# A binder for a DUF371 domain: charge, grease and one ring

How does a small protein hold a surface that carries both kinds of charge at once? The target is a DUF371 domain-containing protein from unclassified Methanosphaera. Its chosen site sets acidic side chains close to arginines, with an exposed aromatic ring nearby. A binder must match each charge with its opposite and still cover the grease. Nothing here has been made or tested in a laboratory: the structures and the effects on binding are all computed.

Target sequence: MEYTFFAKGHENVRSLHKSTFEITTDDYLTPRGDCIIGINSNITMKDFPEEIRNALMTDDSKIELLLETDNGSDIITGYGSSDLTLSHPSDMVCRKSSFTCNRTLMIHADKAAIDLDRTLIDDLKKGSDLKVIIRI

Starting binder sequence: GKKYRFTVKLKNSKGKKVIVEPEIEDNKIKLKVKGSVEDVQKVTDLVMDGINDINQYYGRKNPKFKEFSKKKLKKQRKMVNKQYKKYLKKKKQ

A model of the two together, with the target as the first chain:
């Protein structure tokens, strides 16, 4: 099953964080936000379809996150958890660790911000649209 | 100073939930723990993941938030490790 949503890049996207990456509904990004790769998401995790939400909230459920820009793409594999609430009003965080909170979208991700395809990141620095596909 | 709290959840070897609730104020850390898991490093790493999340979230949302330096993070890690080891010793008594 799949769910697609969109965000936007920003000139301050750095994508250098070693353990996470983040997509947010916030309309701003400073250089301090080195985990954030997309802003101005039109949706939050509360907007995910119920079957997607149920799968993300299941221990050991295998999740693929596909990221696409005009010239770049990447695929991140991670896992769901019964400890996820998918409830933060703005932030969606993918984590290499098993840390969960109301911002967490997936855990045990195989890539963090620093690991993402640099063509994708270069597009995002130019303000490209970011297509995000959750595949379960 | 301002207090920051969060919750860390993990499972022990029997699959039972362990809950650690750190509270951070200036140079102090307190751990409130329910259950136990013997892997001290795993608990310490996970608590530090939460502390790093505080840095990111509040660093972005609060202009008055002073980011935890690399040196302070090292001290915080040592404090978490020591406090959880102490908790485990008491739990076994």
């Amino acid at each position: 099953m799949e769910y697609t949503f969109f965000a936007k890049g920003h000139e301050n996207v750095r994508s250098l964080h070693k353990s996470t990456f983040e997509i947010t509904t916030d309309d701003y990004l400073t250089p301090r936000g080195d985990c954030i790769i997309g802003i101005n998401s039109n949706i939050t995790m509360k907007d995910f379809p119920e079957e997607i939400r149920n799968a993300l909230m299941t221990d050991d459920s295998k999740i693929e996150l596909l990221l696409e820009t005009d010239n770049g793409s990447d695929i991140i594999t991670g896992y769901g958890s019964s400890d996820l609430t998918l409830s933060h009003p703005s932030d969606m965080v993918c984590r290499k660790s098993s840390f969960t909170c109301n911002r967490t979208l997936m855990i045990h991700a195989d890539k963090a911000a620093i690991d993402l395809d640099r063509t994708l990141i270069d597009d995002l620095k130019k303000g490209s649209d970011l297509k995000v596909i959750i595949r379960i | 100073g301002k207090k920051y709290r969060f919750t860390v959840k993990l499972k022990n070897s029997k699959g039972k939930k362990v809950i650690v609730e750190p509270e951070i104020e200036d140079n102090k850390i307190k751990l409130k723990v329910k259950g136990s898991v013997e892997d001290v490093q795993k608990v310490t790493d996970l608590v530090m993941d939460g502390i790093n999340d505080i840095n990111q979230y509040y660093g972005r949302k609060n202009p008055k938030f002073k980011e935890f330096s690399k040196k302070k993070l090292k001290k915080q890690r040592k404090m978490v490790n020591k406090q959880y080891k102490k908790y485990l010793k008491k739990k076994k008594q």

In the starting model, the binder's Phe6, Val8, Leu46, Asp49 and Asp53 surround the target's Phe99. Asp53 also pairs with the target's Arg95 and Arg103. Binder Arg60 reaches the target's Glu22, Asp26 and Asp91, while Lys9 and Lys17 lie by Asp83, Gln56 by His17 and Glu67 by Arg32. Each variant below is compared with the parent, the best design so far.

## 1. Mutations at 9, 53 and 60

What happens with lysine 9 to glutamate, aspartate 53 to tyrosine and arginine 60 to tyrosine? In the parent, Lys9 packs against the target's Asp83, Asp53 forms salt bridges with Arg95 and Arg103, and Arg60 does so with Glu22, Asp26 and Asp91.

Prediction: the variant is predicted to destabilize the complex strongly, and the parent stays. The model finds no reliable placement, so no new contacts can be read. Lost charge pairing is a likely factor, since Glu9 would also bring negative charge toward Asp83, but the three mutations cannot be separated.

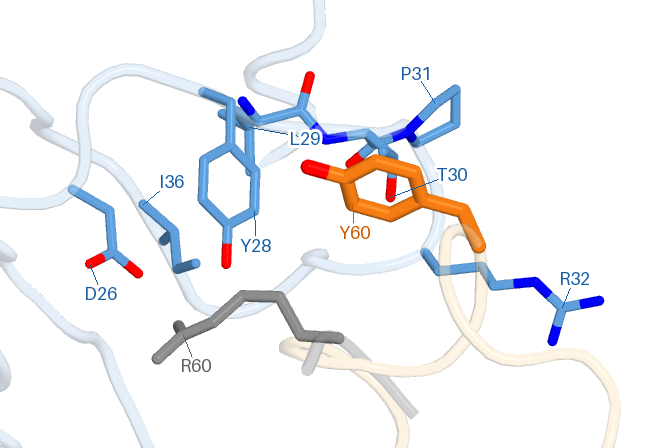
Arginine 60 to tyrosine, laid onto the earlier design's pose, with the old side chain gray, the new one orange and target residues including Asp26, Tyr28 and Ile36 blue. Throughout, dashed lines are the polar contacts of just the one model drawn; only those that persist from model to model count as bonds in the text.

## 2. Mutations at 53, 56 and 61

Can the helix do with less polarity? This variant combines aspartate 53 to methionine, glutamine 56 to leucine and lysine 61 to threonine. The old residues pair with the target's Arg95 and Arg103, hydrogen-bond to His17, and pair with Asp26, respectively.

Prediction: the complex is predicted to be strongly destabilized, so the parent is kept. Again the modelled pose is too uncertain to yield contacts. All three mutations remove polar or charged partners, which may explain the loss as a group.

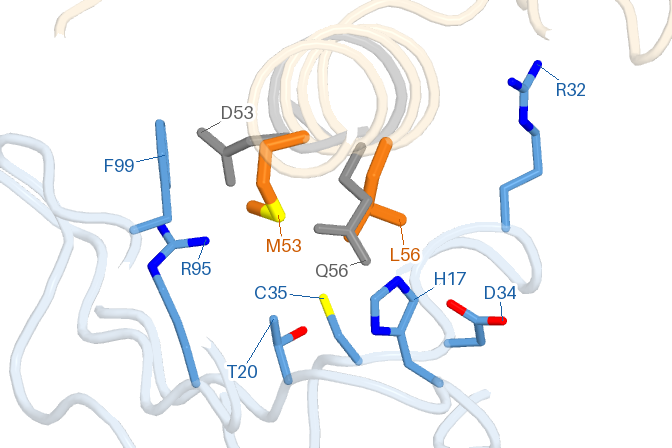
Aspartate 53 to methionine and glutamine 56 to leucine, near the target's His17, Asp34, Arg95 and Phe99.

## 3. Mutations at 46, 53 and 61

What if leucine 46 becomes phenylalanine, aspartate 53 serine and lysine 61 arginine? Leu46 packs against the target's Ser98 and Phe99, Asp53 pairs with Arg95 and Arg103, and Lys61 pairs with Asp26.

Prediction: this variant, too, is predicted to destabilize the complex strongly, and the parent does not change. No dependable contacts emerge. Serine cannot supply the charge that Asp53 offers the two arginines, a plausible contributor, though the larger ring at 46 could matter as well.

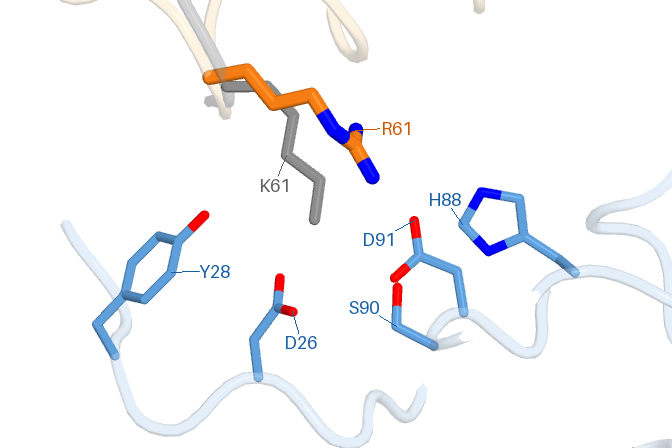
Lysine 61 to arginine, laid onto the earlier design's pose, near the target's Asp26, Tyr28, Ser90 and Asp91.

## 4. Leucine 46 to isoleucine

Does the shape of a greasy side chain matter when its size does not change? Here leucine 46, which packs against the target's Ser98 and Phe99, becomes isoleucine.

Prediction: the mutation is predicted to destabilize the complex, and the parent keeps leucine. Ile46 still packs against the same two residues, so the contacts alone do not account for the drop. A poorer fit of the differently branched side chain is possible.

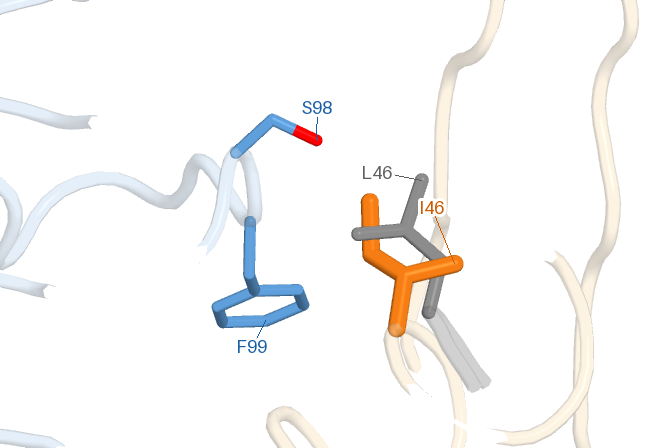
Leucine 46 to isoleucine, beside the target's Ser98 and Phe99.

## 5. Glutamine 56 to methionine

Must position 56 be polar? Gln56 hydrogen-bonds to the target's His17 and packs against it; methionine can only pack.

Prediction: the mutation is predicted to leave the stability of the complex about unchanged, and the parent stays. Met56 packs against His17 and Cys35, while binder Val8 no longer packs against Phe99. The added packing may roughly offset what is lost.

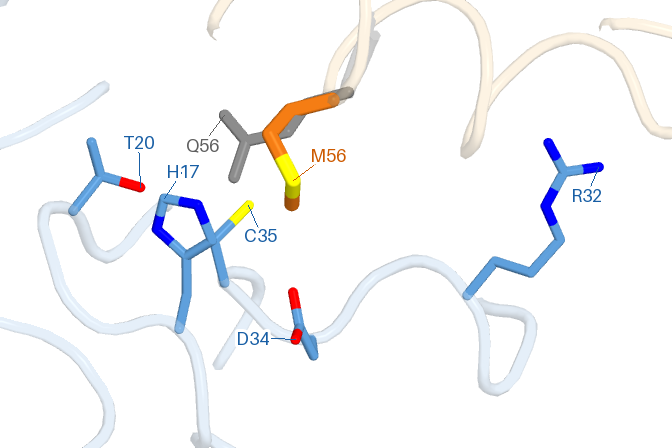
Glutamine 56 to methionine, near the target's His17, Asp34 and Cys35.

## 6. Phenylalanine 6 to serine

How much does one ring matter? Phe6 sits in a loop and packs against the target's Phe99. The mutation replaces it with serine.

Prediction: the loss of this ring is predicted to destabilize the complex strongly, so the parent retains Phe6. The variant has no trustworthy modelled pose. Serine is small and polar, and probably cannot cover Phe99 as an aromatic ring does.

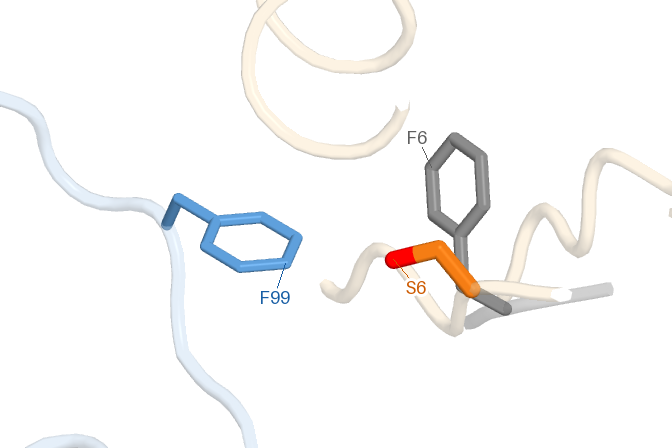
Phenylalanine 6 to serine, facing the target's Phe99.

## 7. Mutations at 7, 46 and 60

What follows from threonine 7 to glutamine, leucine 46 to glutamate and arginine 60 to glycine together? Thr7 only grazes the target's Phe99 and Thr100; Leu46 packs against Ser98 and Phe99; Arg60 pairs with Glu22, Asp26 and Asp91.

Prediction: the variant is predicted to destabilize the complex strongly, leaving the parent in place. Its contacts cannot be read with confidence. Glutamate puts charge where grease was, and glycine has no side chain to meet the acids; either could contribute.

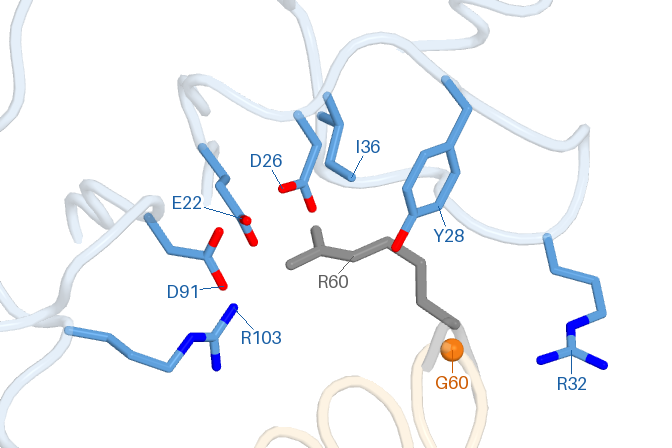
Arginine 60 to glycine, near the target's Glu22, Asp26, Asp91 and Arg103.

## 8. Mutations at 9, 56 and 60

Is any positive charge at 60 enough? Arginine 60 becomes lysine, alongside lysine 9 to leucine and glutamine 56 to arginine. The old residues meet the target's acidic cluster, Asp83 and His17, respectively.

Prediction: strong destabilization of the complex is predicted, and the parent remains. The model again gives no clear pose. Leu9 cannot offer Asp83 a positive charge, which may hurt, but the test does not show whether lysine at 60 is at fault.

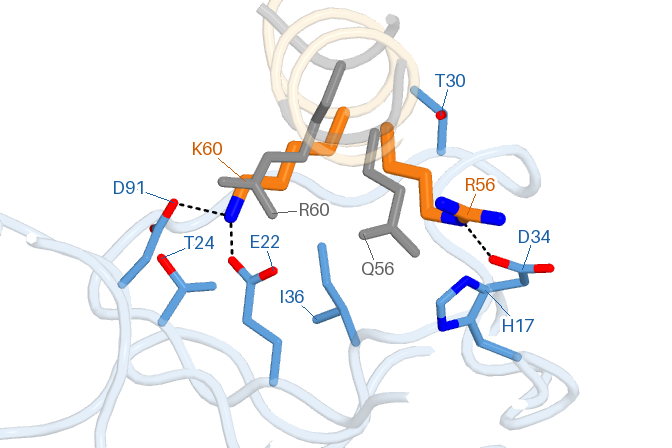
Arginine 60 to lysine and glutamine 56 to arginine, near the target's His17, Glu22, Asp34 and Asp91.

## 9. Lysine 91 to tyrosine

Can a residue away from the interface matter? Lys91, in the second helix, has no steady contact with the target.

Prediction: the mutation is predicted to stabilize the complex, and Tyr91 joins the parent. The new side chain makes no steady target contact either, so the interface does not explain the gain. An effect within the binder itself is possible.

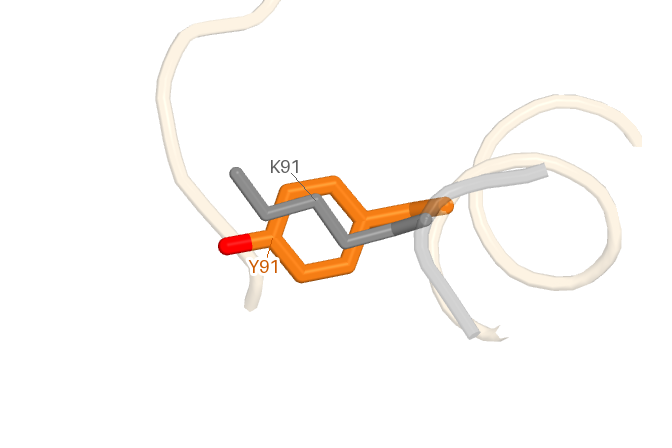
Lysine 91 to tyrosine, with no target residue close enough to be drawn.

## 10. Glutamine 56 to arginine

With Tyr91 in place, what does arginine do at 56 on its own? Gln56 hydrogen-bonds to the target's His17 and packs against it.

Prediction: the mutation is predicted to destabilize the complex, and the parent keeps glutamine. Arg56 holds both contacts with His17 and adds a salt bridge with Asp34. Elsewhere, binder Lys17 loses its salt bridge with Asp83, which may cancel that benefit.

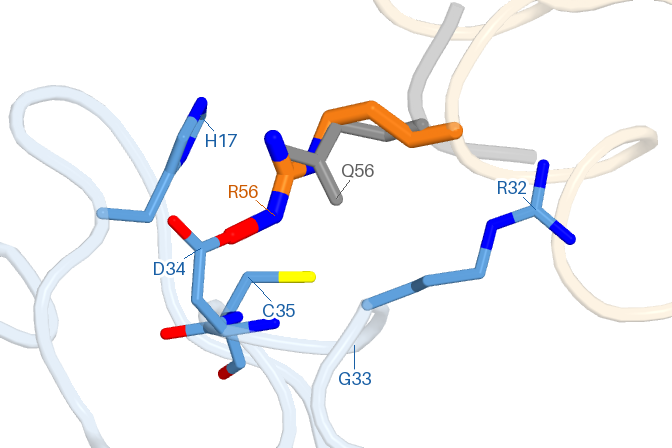
Glutamine 56 to arginine, near the target's His17, Arg32, Asp34 and Cys35.

## 11. Glutamate 67 to arginine

What if a matched charge is reversed? Glu67, in a loop, packs against the target's Arg32 and forms a salt bridge with it.

Prediction: the mutation is predicted to stabilize the complex, and Arg67 is carried forward with Tyr91. Arg67 packs against Arg32 and hydrogen-bonds to its backbone, though two positive charges now sit close together. The new hydrogen bond may help, but simple charge matching would not suggest this result.

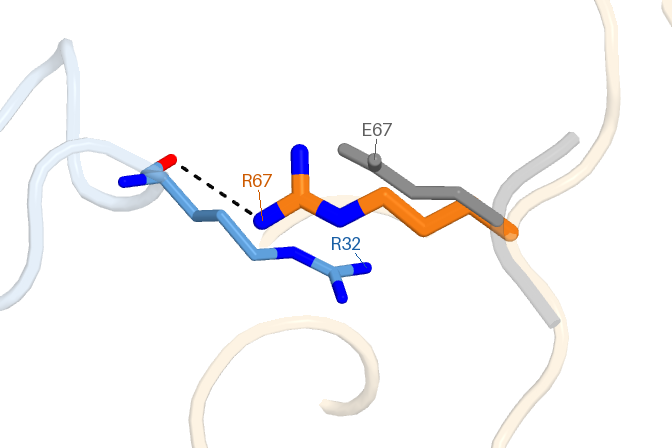
Glutamate 67 to arginine, beside the target's Arg32.

## 12. Mutations at 17, 52 and 56

Does arginine at 56 behave differently in company? It returns with lysine 17 to arginine and asparagine 52 to aspartate. In the current parent, Lys17 and Asn52 have no steady target contact, while Gln56 hydrogen-bonds to the target's His17 and Asp34.

Prediction: the variant is predicted to stabilize the complex, and all three mutations enter the parent. Arg17 pairs with Asp83, Asp52 hydrogen-bonds to His17, and Arg56 touches His17 and pairs with Asp34. Lys61's salt bridge with Asp91 and Arg67's hydrogen bond to the Arg32 backbone disappear. The added charge pairing plausibly outweighs these losses, but the credit is shared.

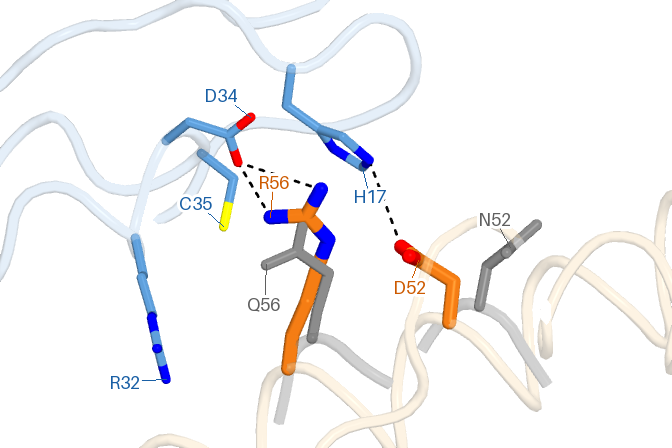
Glutamine 56 to arginine and asparagine 52 to aspartate, near the target's His17, Arg32 and Asp34.

## 13. Aspartate 53 to tryptophan

Could a large ring replace the charge at 53? Asp53 forms salt bridges with the target's Arg95 and Arg103 and packs against Phe99.

Prediction: this single mutation is predicted to destabilize the complex strongly, so the parent keeps aspartate. No confident contacts remain to describe. Tryptophan is aromatic but uncharged, and the two arginines probably lose their partner.

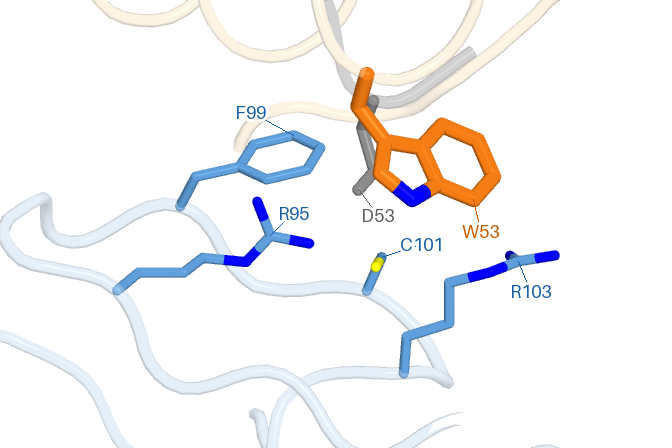
Aspartate 53 to tryptophan, near the target's Arg95, Phe99 and Arg103.

## 14. Arginine 67 to aspartate

Would restoring opposite charge help at 67? Arg67 packs against the target's Arg32 despite their like charges.

Prediction: the mutation is predicted to destabilize the complex strongly, and Arg67 stays in the parent. Asp67 does form a salt bridge with Arg32, and the backbone of binder Gly59 gains a hydrogen bond to the same residue. These contacts look favorable, so they leave the result unexplained.

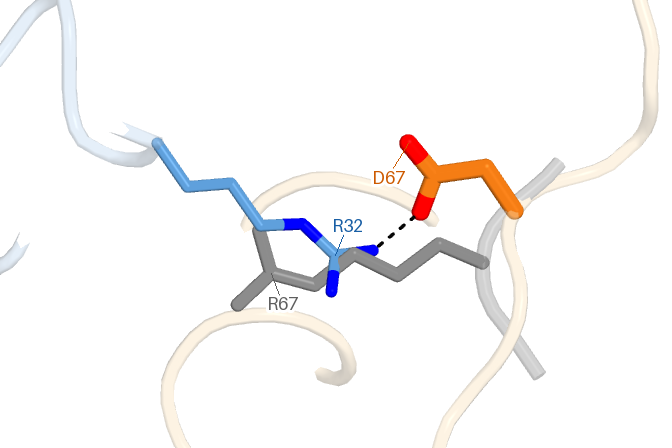
Arginine 67 to aspartate, beside the target's Arg32.

## 15. Mutations at 52, 56 and 67

What if aspartate 52 becomes glutamine, arginine 56 asparagine and arginine 67 glutamate? Asp52 and Arg56 both hydrogen-bond to the target's His17, Arg56 also pairs with Asp34, and Arg67 packs against Arg32.

Prediction: the variant is predicted to destabilize the complex, and the parent is unchanged. Gln52 has no steady contact; Asn56 keeps a hydrogen bond to His17 and packs against Cys35; Glu67 pairs with Arg32. New contacts also form from Lys11 to Asp59 and from the Phe65 backbone to Arg32. Losing the Asp34 salt bridge may outweigh them, though no mutation is isolated.

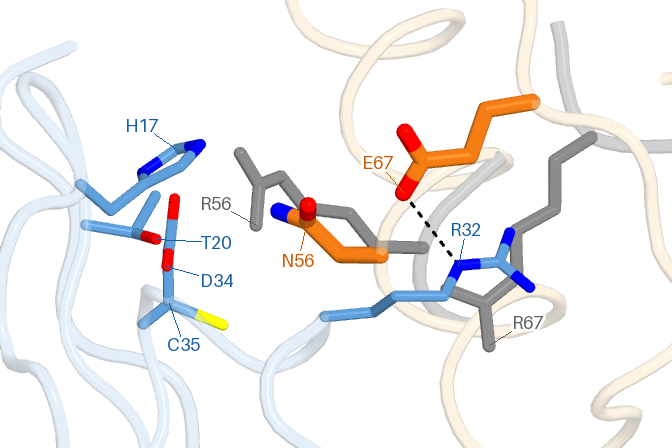
Arginine 56 to asparagine and arginine 67 to glutamate, near the target's His17, Arg32, Asp34 and Cys35.

## 16. Mutations at 17, 65 and 67

Can lysine stand in for arginine at 17 while phenylalanine 65 becomes tyrosine and arginine 67 glutamate? Arg17 pairs with the target's Asp83, Phe65 has no steady contact, and Arg67 packs against Arg32.

Prediction: the variant is predicted to destabilize the complex strongly, and the parent stands. Lys17 preserves the salt bridge with Asp83, Tyr65 makes only a marginal contact with Arg32, and Glu67 makes none that is steady. The Gly59 backbone gains a hydrogen bond to Arg32, but Arg60 stops packing against Tyr28. Lost packing may contribute; the cause cannot be assigned to one mutation.

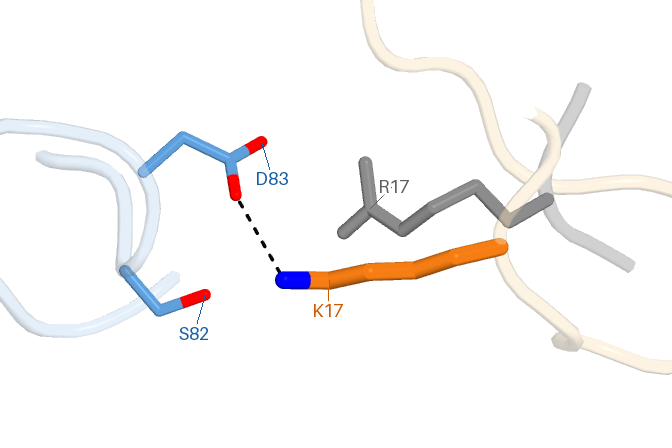
Arginine 17 to lysine, near the target's Ser82 and Asp83.

## The final design

Which design comes out best? It is the parent left standing, with Arg17, Asp52, Arg56, Arg67 and Tyr91, and its complex is predicted to be far more stable than the starting one.

Final binder sequence: GKKYRFTVKLKNSKGKRVIVEPEIEDNKIKLKVKGSVEDVQKVTDLVMDGIDDINRYYGRKNPKFKRFSKKKLKKQRKMVNKQYKKYLKKYKQ

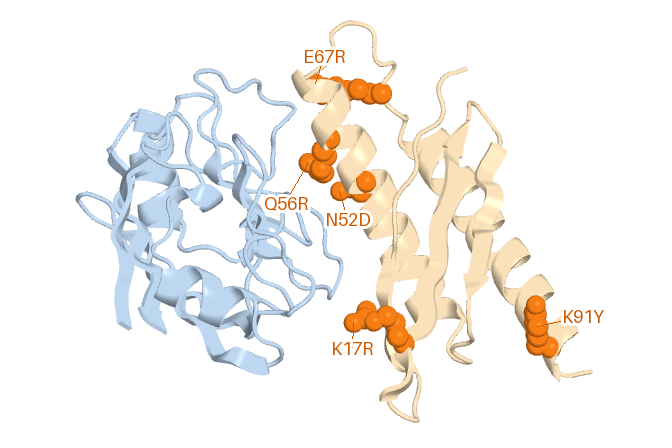
The whole final complex, target pale blue and binder pale orange, with the side chains that differ from the start as orange spheres.

## What does this target want from a binder?

The predictions favor grease around the target's Phe99: an aromatic ring at binder position 6 and leucine at 46. Serine at 6 and isoleucine at 46 both fare worse when tested alone. Next to that grease, position 53 favors aspartate, facing Arg95 and Arg103. Tryptophan fails there alone, and tyrosine, methionine and serine fail in combinations.

Facing the target's acids, the predictions favor positive side chains. Arginine 60 meets Glu22, Asp26 and Asp91, and every variant that replaces it does badly, though always with other mutations. Lysines 9 and 61 suit Asp83 and Asp26, with the same doubt. Arginine at 17 also pairs with Asp83, but its advantage over lysine is not isolated.

Position 56 depends on its surroundings: methionine is roughly neutral, and arginine hurts alone but belongs to a favorable set with Arg17 and Asp52. Position 67 favors arginine beside Arg32, against simple charge logic; aspartate fails there alone, and glutamate does worse both in the direct comparison and in combinations. Tyrosine 91 helps without touching the target. What to avoid, then, is stripping charge from positions 53 and 60, shrinking the ring at 6, or trusting a new salt bridge to guarantee a better predicted complex.